The target is the spore coat protein U/FanG domain-containing protein from Pluralibacter gergoviae.

Target sequence: MFQNKTIMALSAAGLLFVSAVNAADEGSTTPSNTANMHVKLTVLAACTLAVDEMDFGRHQSNEASKIDVNANATVTCTKGIPYVLKVNEKHTYAMKKEGETITVPYKLYTDAAHGQTVDDTDGIHGTGTGSDQGETVPIYGEVTAAALQAAPAGDYADDVTLVVTY

Starting minibinder sequence: MHYAIAVMRRGRAVQFDGEVELLSAASPDLVDVRETLRDADGRVIRERRGRIPRSEYESGREYREFVRAARRYLRSQ

Co-folded model of the target and the binder:
């Protein structure tokens, strides 16, 4: 091979072509002087819950119409996180006069048409948007005219606990 | 399982975070869990380990204990 064919093999297109073609086509072309940096990020699933006060306002007991108000819960969750908003188990919806046993009954609904109470379903379902403003979940309150007409004068309050499960 | 809890007290919402962490499934009927309740600043208010029915863990009903604990904490303030 190095006899006459060595010159043809060394300068002949065969060795140069074979070296270039084989090295380029068959072997790895990645230089051994490269390095990989592993880059990581973890985004945590998290929800927070904020709840506005519900204020039925100031009323005379002889009013003929029911009282309708709403208040908002705000659910702020990581994008894509499914959640369920509920009122805590078995709440009695009755506003109490401080230091007394007298109450004014009320209802909470999940819809503006007052079709379903907060207890009629397994909760209000949503999915986090990732917005730092959160998702507004309106809750609708009702005091009947009859309940208002039966109420002695005074200030009435009730505390409701809300839970987001995620 | 995670719970974001808002307890209304005297017209103000007080925030809590509850977590039920599965530690082991030692039997078909029972699981070992760690229950952690935190305030809005992340301070641990209550932490316990317990063994609960698997069905109770899977249903997510442990939030009732968090709500009771949160209310008890607020009464002590």
């Amino acid at each position: 091979m190095f006899q006459n064919k060595t010159i043809m093999a060394l300068s002949a297109a065969g060795l140069l072509f074979v070296s270039a073609v084989n090295a380029a086509d068959e072997g790895s072309t990645t230089p051994s002087n490269t390095a990989n940096m592993h880059v990581k990020l973890t985004v945590l699933a998290a929800c927070t819950l904020a709840v506005d006060e519900m204020d039925f306002g100031r009323h005379q007991s002889n009013e003929a119409s029911k009282i309708d108000v709403n208040a908002n819960a705000t659910v702020t969750c990581t994008k894509g996180i499914p959640y369920v908003l509920k009122v805590n188990e078995k709440h009695t919806y009755a506003m109490k006069k401080e230091g007394e046993t007298i109450t004014v009954p009320y209802k909470l609904y999940t819809d503006a048409a007052h079709g379903q109470t907060v207890d009629d379903t397994d909760g209000i379902h949503g999915t986090g948007t990732g917005s730092d403003q959160g998702e507004t979940v309106p809750i609708y309150g009702e005091v009947t005219a009859a309940a208002l007409q039966a109420a002695p004068a005074g200030d009435y309050a009730d505390d409701v606990t809300l839970v987001v499960t995620y | 399982m995670h719970y974001a809890i808002a307890v209304m007290r005297r017209g103000r919402a007080v925030q809590f975070d509850g977590e039920v962490e599965l530690l082991s499934a030692a039997s078909p009927d029972l699981v070992d869990v760690r229950e952690t309740l935190r305030d809005a600043d992340g301070r641990v208010i209550r932490e316990r380990r317990g063994r609960i029915p698997r069905s109770e863990y899977e249903s997510g009903r442990e939030y009732r204990e968090f709500v009771r604990a949160a209310r008890r904490y607020l009464r002590s303030q």

All the structures and binding effects described here were computed, and none was measured.

The first candidate combined Met8→Tyr, Gly11→Arg and Val67→His. Met8, on the binder's first strand, had packed against the target's Val51, Asp159 and Val160. Gly11, in a loop, had grazed target Glu53 and Asp159, while Val67, on the second helix, had rested on target Asn88 and Thr161. Predicted binding was far worse than that of the starting design. No reliable bound structure emerged, so there were no contacts to show which mutation was responsible.

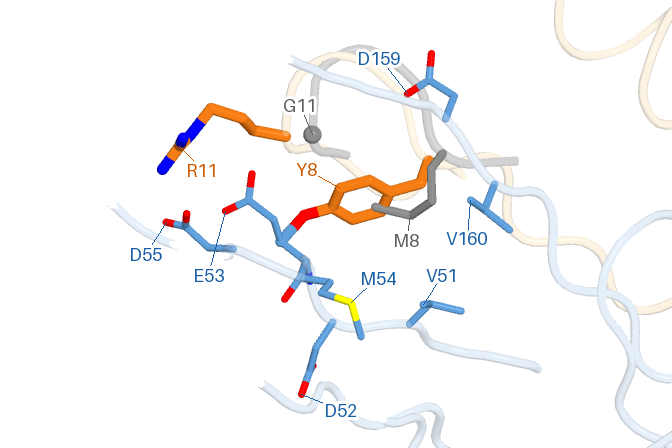
Met8→Tyr and Gly11→Arg near target Val51, Glu53, Asp159 and Val160, with old side chains in gray, new ones in orange and target residues in blue. Dashes in these pictures mark polar contacts in a single prediction; the description keeps to bonds found in a majority of the models.

Next came His2→Val, Val7→Gln and Met8→His, all on the first strand. His2 had packed on target Tyr166 and shared a backbone hydrogen bond with it, Val7 had brushed target Thr161, and Met8 had leaned on target Val51, Asp159 and Val160. The modelled grip loosened sharply. This variant could not be placed with confidence either. Trading two greasy side chains for polar ones may have unsettled the strand.

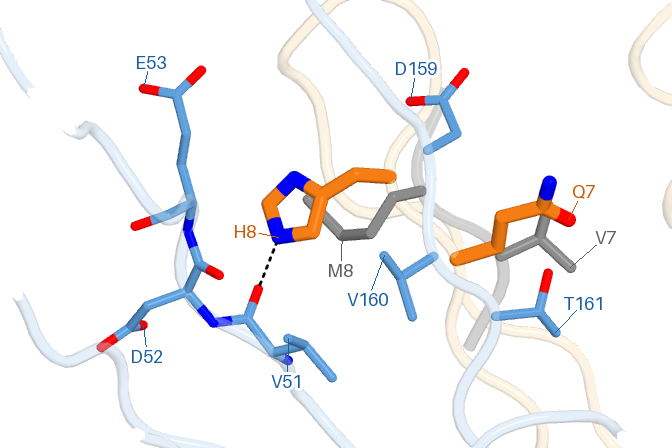
Met8→His and Val7→Gln near target Val51, Asp159, Val160 and Thr161.

Pro28→Ser and Asp41→Ser changed binder loops with no lasting target contact, while Val67→Ser replaced the side chain resting on target Asn88 and Thr161. With these in place, predicted affinity held. Ser67 only skimmed those two residues and target Val163, suggesting that close packing here was not essential.

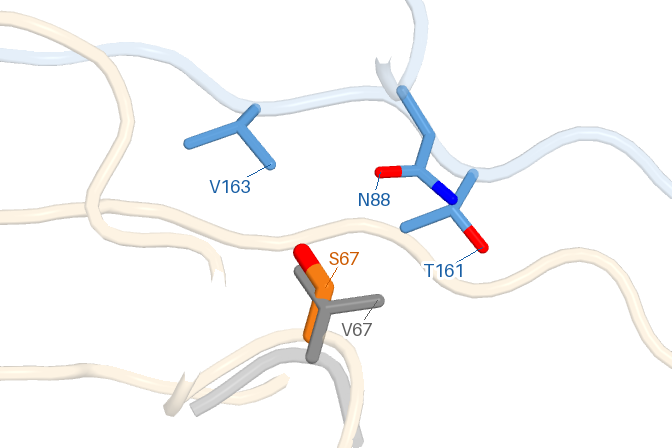
Val67→Ser beside target Asn88, Thr161 and Val163.

Another candidate carried Met8→Trp, Ala13→Tyr and Glu47→Arg. Met8 had covered target Val51, Asp159 and Val160, Ala13 on the second strand had hardly reached target Val51, and Glu47 on the fourth had no regular contact. The computed change in binding was an increase, and this became the current lead. Trp8 packed on target Glu53 and Asp159 and hydrogen-bonded to the latter. Tyr13 packed on target Val51 and bonded to the backbone of target Val160, while Arg47 stayed out of contact. Both aromatics offer a broad face and a hydrogen-bond donor, which probably suited this partly greasy, partly acidic patch, though neither was tested alone.

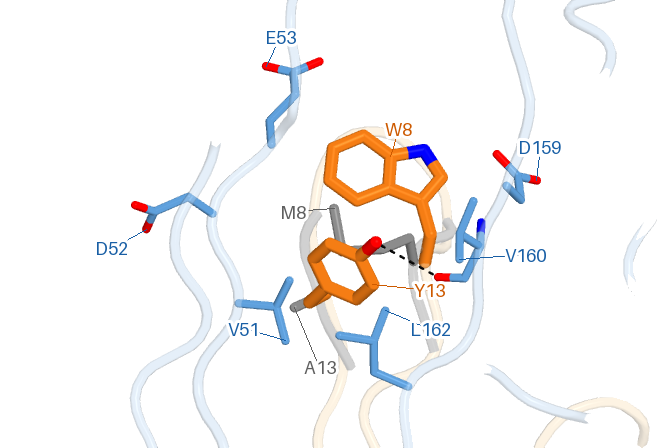
Met8→Trp and Ala13→Tyr among target Val51, Glu53, Asp159 and Val160.

Ala4→Pro, Ala6→Arg and Tyr13→Ala followed. Ala4 had packed on target Thr48 and Ala6 on target Leu49, and their backbones had paired with target Val164 and Leu162, respectively. Tyr13 had engaged target Val51 and Val160. Introducing the three lowered predicted affinity steeply and left no trustworthy complex. Proline lacks the backbone NH used in strand pairing, and arginine may have been too large for Ala6's place.

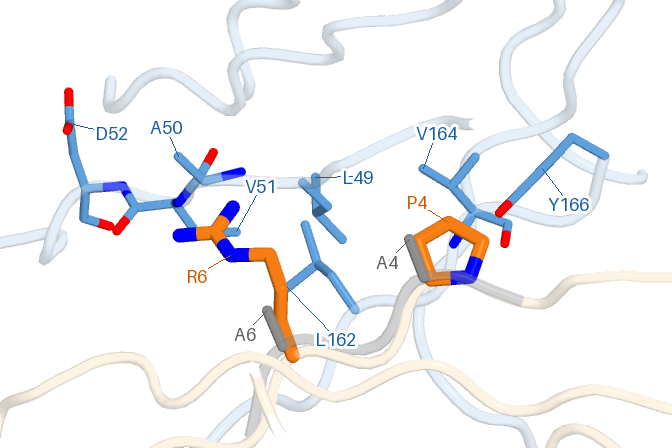
Ala4→Pro and Ala6→Arg, laid onto the earlier design's pose, near target Leu49, Leu162 and Val164.

Gln15→Lys, Asp17→Ala and Arg64→Ala altered polar contacts. On the binder's second strand, Gln15 had hydrogen-bonded to the backbone of target Leu49, and Asp17 to target Tyr166. Arg64, on the second helix, had formed a salt bridge with target Glu89. The computed verdict was neutral, and the current lead stayed. Lys15 packed on target Ala50, Ala17 lost contact, and Ala64 just brushed target Asn88. The lost bonds apparently contributed little, as is common where water can compete for them.

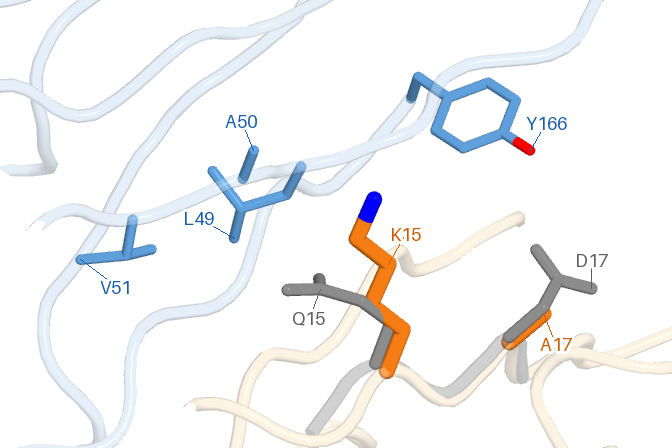
Gln15→Lys and Asp17→Ala near target Leu49, Ala50 and Tyr166.

The next candidate had His2→Ile, Ala4→Tyr and Val7→Ser. His2 had paired with target Tyr166, Ala4 had met target Thr48 and Val164, and Val7 had lightly touched target Thr161. Binding was predicted to be much worse than the current lead's, with no dependable bound structure. A tyrosine ring could have crowded the paired strands, but the other two mutations may have contributed.

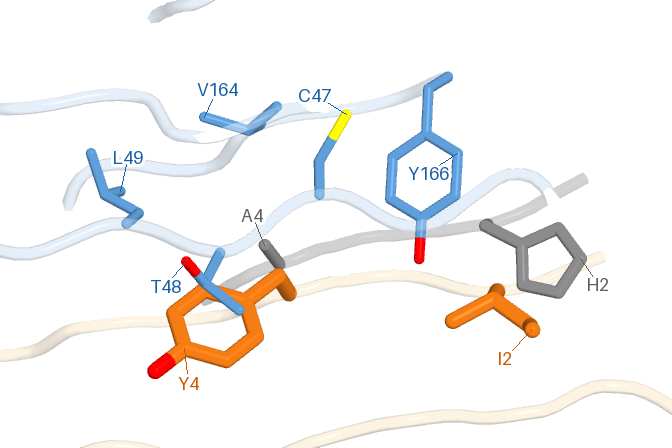
Ala4→Tyr and His2→Ile near target Thr48, Val164 and Tyr166.

Tyr13→Ala, Gln15→Asn and Val67→Ser shortened or slimmed the side chains that had met target Val51 and Val160, Leu49, and Asn88 and Thr161, respectively. The predicted grip loosened. All three new residues made only glancing contact, and the binder's Trp8 picked up target Val51 and Asp52 but lost its bond to target Asp159. Since Ser67 and the loss of Gln15's bond had each been tolerated earlier, removing Tyr13 was the likeliest cause.

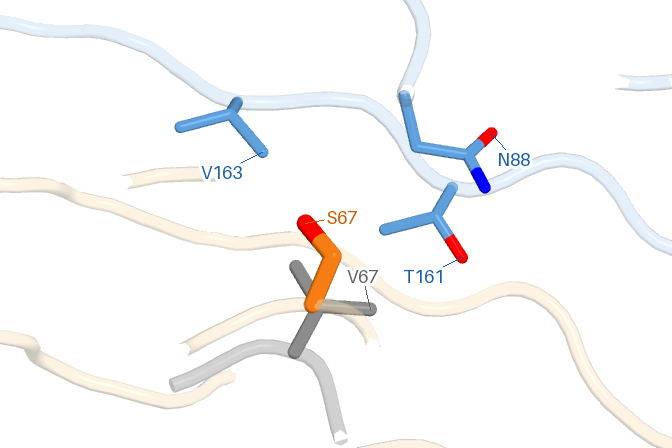
Val67→Ser next to target Asn88, Thr161 and Val163.

His2→Asn and Ala4→Arg changed the residues paired with target Tyr166 and Val164. With them came Tyr63→Ile, at a second-helix position that had packed on target Lys86, Glu89 and Val163. Once these were put in, computed affinity fell. Asn2 and Arg4 preserved their predecessors' contacts, but Ile63 reached only target Val163, and the binder's Asp17 let go of target Tyr166. The shorter reach at position 63 was one plausible cost.

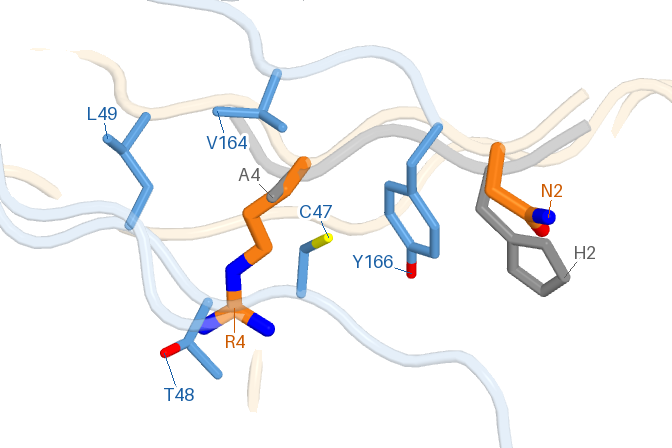
Ala4→Arg and His2→Asn alongside target Thr48, Val164 and Tyr166.

Then came Ala6→Asp, Tyr13→Trp and Gln15→Leu. Ala6 had sat against target Leu49 and Leu162, Tyr13 against target Val51 and Val160, and Gln15 had bonded to target Leu49. The prediction was a large decrease in binding, without a credible pose. Pressing a charged aspartate against leucines would be costly, and tryptophan lacks the hydroxyl that Tyr13 had offered.

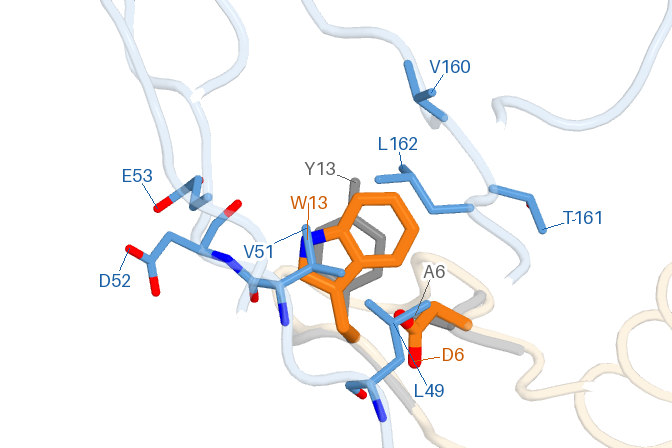
Ala6→Asp and Tyr13→Trp, laid onto the earlier design's pose, near target Leu49, Val51, Val160 and Leu162.

His2→Val, Val67→Ala and Arg71→Leu were tried together. His2 had lain against target Tyr166 and Val67 against target Asn88 and Thr161, while Arg71, a helical turn further on, had hydrogen-bonded to target Thr161. Introducing them greatly reduced modelled affinity. Val2 kept the contacts with target Tyr166, though the binder's Asp17 lost its bond there. Ala67 retained only target Asn88, and Leu71 touched nothing consistently. Losing both helix contacts with Thr161 may have mattered, but these modest changes did not fully explain the drop.

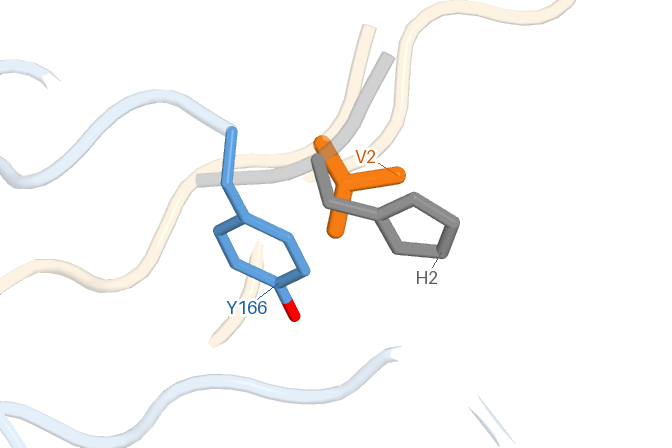
His2→Val beside target Tyr166.

The following candidate carried His2→Lys, Asp17→Ala and Gly50→Val. His2 and Asp17 had both bonded to target Tyr166, and Gly50, on the fourth strand, had no lasting contact. The predicted result was a gain, making this the current lead. Lys2 kept the pairing and packing with target Tyr166 and added a hydrogen bond to the backbone of target Ala45, while the binder's Gln15 gained packing on target Leu49. Ala17 and Val50 stayed clear of the target. Lysine's long reach may have helped, as may valine's preference for strands within the binder's own fold.

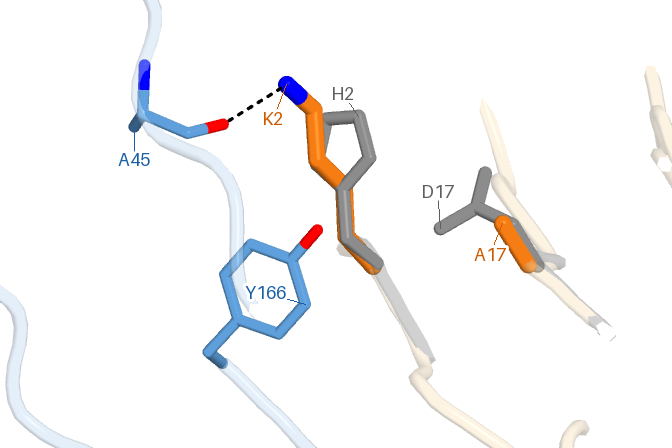
His2→Lys and Asp17→Ala near target Ala45 and Tyr166.

Ala6→Leu, Val67→Leu and Arg71→Asn came next. Ala6 had nestled against target Leu49 and Val51 while pairing with target Leu162. Val67 had touched target Asn88 and Thr161, and Arg71 had bonded to the latter. Expected binding was far poorer than the current lead's, and no convincing complex formed. With arginine, aspartate and now a hydrophobic residue all faring badly at position 6, lack of room seemed the common problem, although each had come with other mutations.

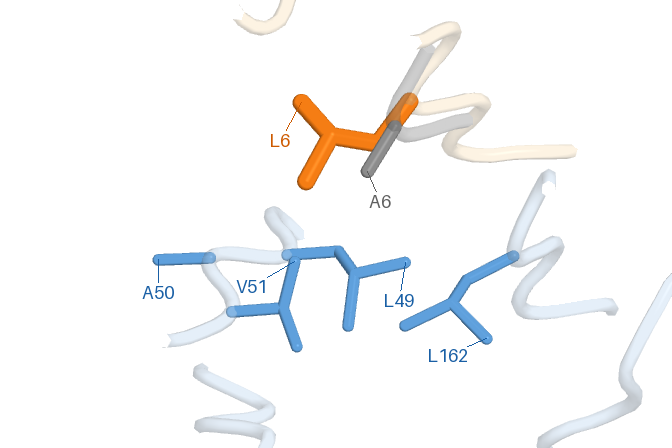
Ala6→Leu among target Leu49, Val51 and Leu162.

Lys2→Arg, Tyr3→Trp and Tyr63→Phe were chemically conservative. Lys2 had engaged target Ala45 and Tyr166, and Tyr3 had packed on target Val163 and Thr165. In the current lead, Tyr63 had packed on target Lys86, Asn88 and Val163 and hydrogen-bonded to Lys86 and the backbone of Glu89. The modelled grip weakened. Trp3 kept its packing and added a bond to target Thr165, but Arg2 missed target Ala45, and Phe63 merely packed on target Glu89 and Val163. The bonds lost with the lysine and the tyrosine hydroxyl probably outweighed the new one.

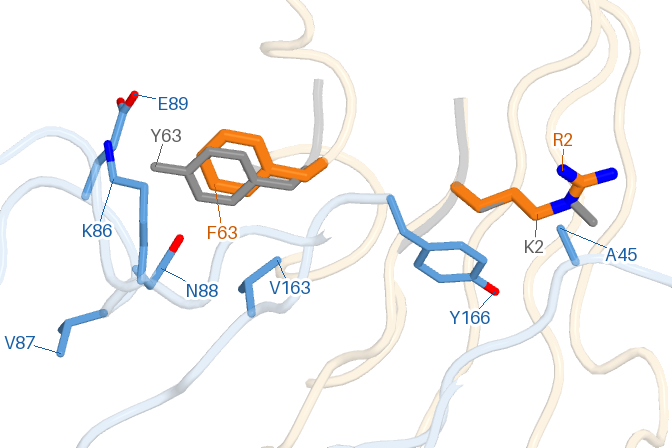
Tyr63→Phe and Lys2→Arg with target Ala45, Lys86, Glu89, Val163 and Tyr166.

Tyr3→Asn, Ala4→Leu and Ala6→Asp rewrote the middle of the first strand. Tyr3 had covered target Val163 and Thr165, and the alanines had paired with target Val164 and Leu162. With these in the binder, predicted affinity plunged and the pose became unreliable. Again a larger, charged residue at position 6 was a likely culprit, perhaps compounded by losing the ring at position 3.

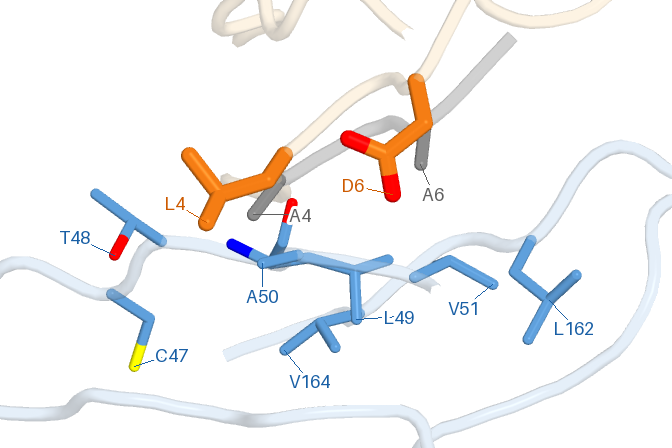
Ala4→Leu and Ala6→Asp, laid onto the earlier design's pose, near target Thr48, Leu49, Leu162 and Val164.

Another candidate joined Met1→Gln, Ala4→Leu and Tyr13→Ala. Met1 had packed on target Thr165, Ala4 on target Thr48, and Tyr13 on target Val51 and Asp52, with a bond to target Val160. Computed binding decreased. Leu4 kept the backbone pairing and spread over target Cys47, Thr48, Leu49, Val164 and Tyr166, but Gln1 lost contact and Ala13 scarcely met target Val51. The binder's Trp8 gained target Val51 and Asp52, while its Lys2 released target Ala45. Leucine's extra contacts apparently did not offset the losses, and its bulk may have added strain.

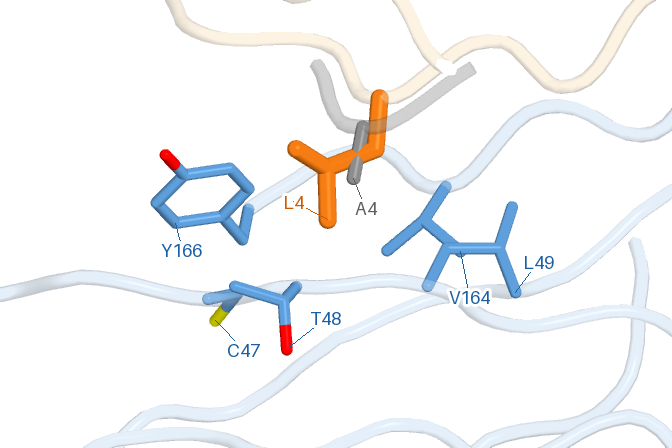
Ala4→Leu among target Cys47, Thr48, Leu49, Val164 and Tyr166.

Met1→Phe, Leu30→Arg and Arg71→Glu followed. Met1 had rested on target Thr165, Leu30 on the third strand had no regular contact, and Arg71 had bonded to target Thr161. Introducing them raised predicted affinity, and this candidate became the current lead. Phe1 packed on target Thr165, Arg30 remained out of contact, and Glu71 only grazed target Thr161. A flat ring may have covered the threonine better, but the contacts offered no clear explanation.

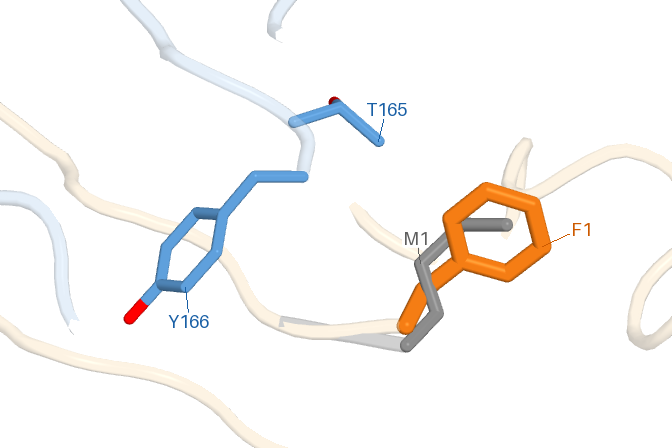
Met1→Phe beside target Thr165 and Tyr166.

Ala4→Gln, Val7→Ala and Tyr63→Leu replaced residues that had touched target Thr48 and Val164, Thr161 (faintly), and Lys86 and Val163, respectively. The computed verdict was a heavy loss. Gln4 kept its predecessor's contacts and added packing on target Cys47 and a bond to its backbone, while Ala7 still skimmed target Thr161. The binder's Trp8 and Glu71 gained bonds to target Asp159 and Thr161, but Leu63 reached only target Val163. So many added contacts left the drop hard to explain. Crowding at position 4, the missing tyrosine, or a strand weakened by losing Val7 could each have contributed.

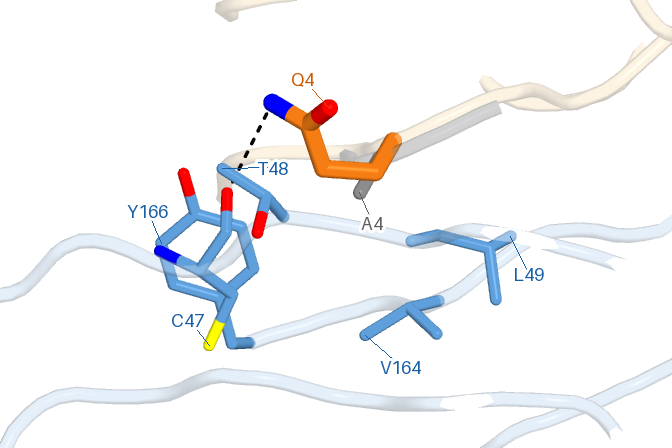
Ala4→Gln near target Cys47, Thr48 and Val164.

The best design overall was the candidate that introduced Met1→Phe, Leu30→Arg and Arg71→Glu, which also inherited His2→Lys, Met8→Trp, Ala13→Tyr, Asp17→Ala, Glu47→Arg and Gly50→Val. Its interface was modelled with confidence, and it was predicted to bind far better than the starting design.

Final sequence: FKYAIAVWRRGRYVQFAGEVELLSAASPDRVDVRETLRDADGRVIRRRRVRIPRSEYESGREYREFVRAAERYLRSQ

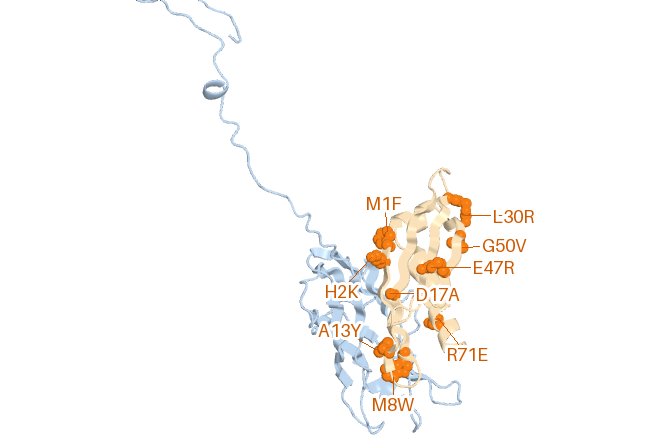
The whole final complex, with the target in pale blue, the binder in pale orange and side chains that differ from the start as orange spheres.

For this target, the predictions favored a binder strand whose backbone at positions 2, 4 and 6 paired with target Tyr166, Val164 and Leu162. They favored alanine at 4 and 6, since every candidate with a replacement there did worse, even when it added contacts. Along the same strand, the best design had Phe1, Tyr3 and Ile5 covering target Thr165 and Val163, and Lys2 reaching target Ala45. Val7 was also best kept, despite its slight contact.

Further along, the predictions favored large aromatics able to donate hydrogen bonds: Trp8 against target Glu53 and Asp159, and Tyr13 against target Val51, Asp52 and Val160. On the helix they favored Tyr63, spanning target Lys86 and Val163, over isoleucine, leucine or phenylalanine. Val67 tolerated serine, and the polar contacts of Gln15, Asp17, Arg64 and Arg71 appeared dispensable. Because the mutations always came in groups, these preferences are inferences, but the clearest things to avoid were proline, bulk or charge at the two alanines and the loss of Tyr13 or Tyr63.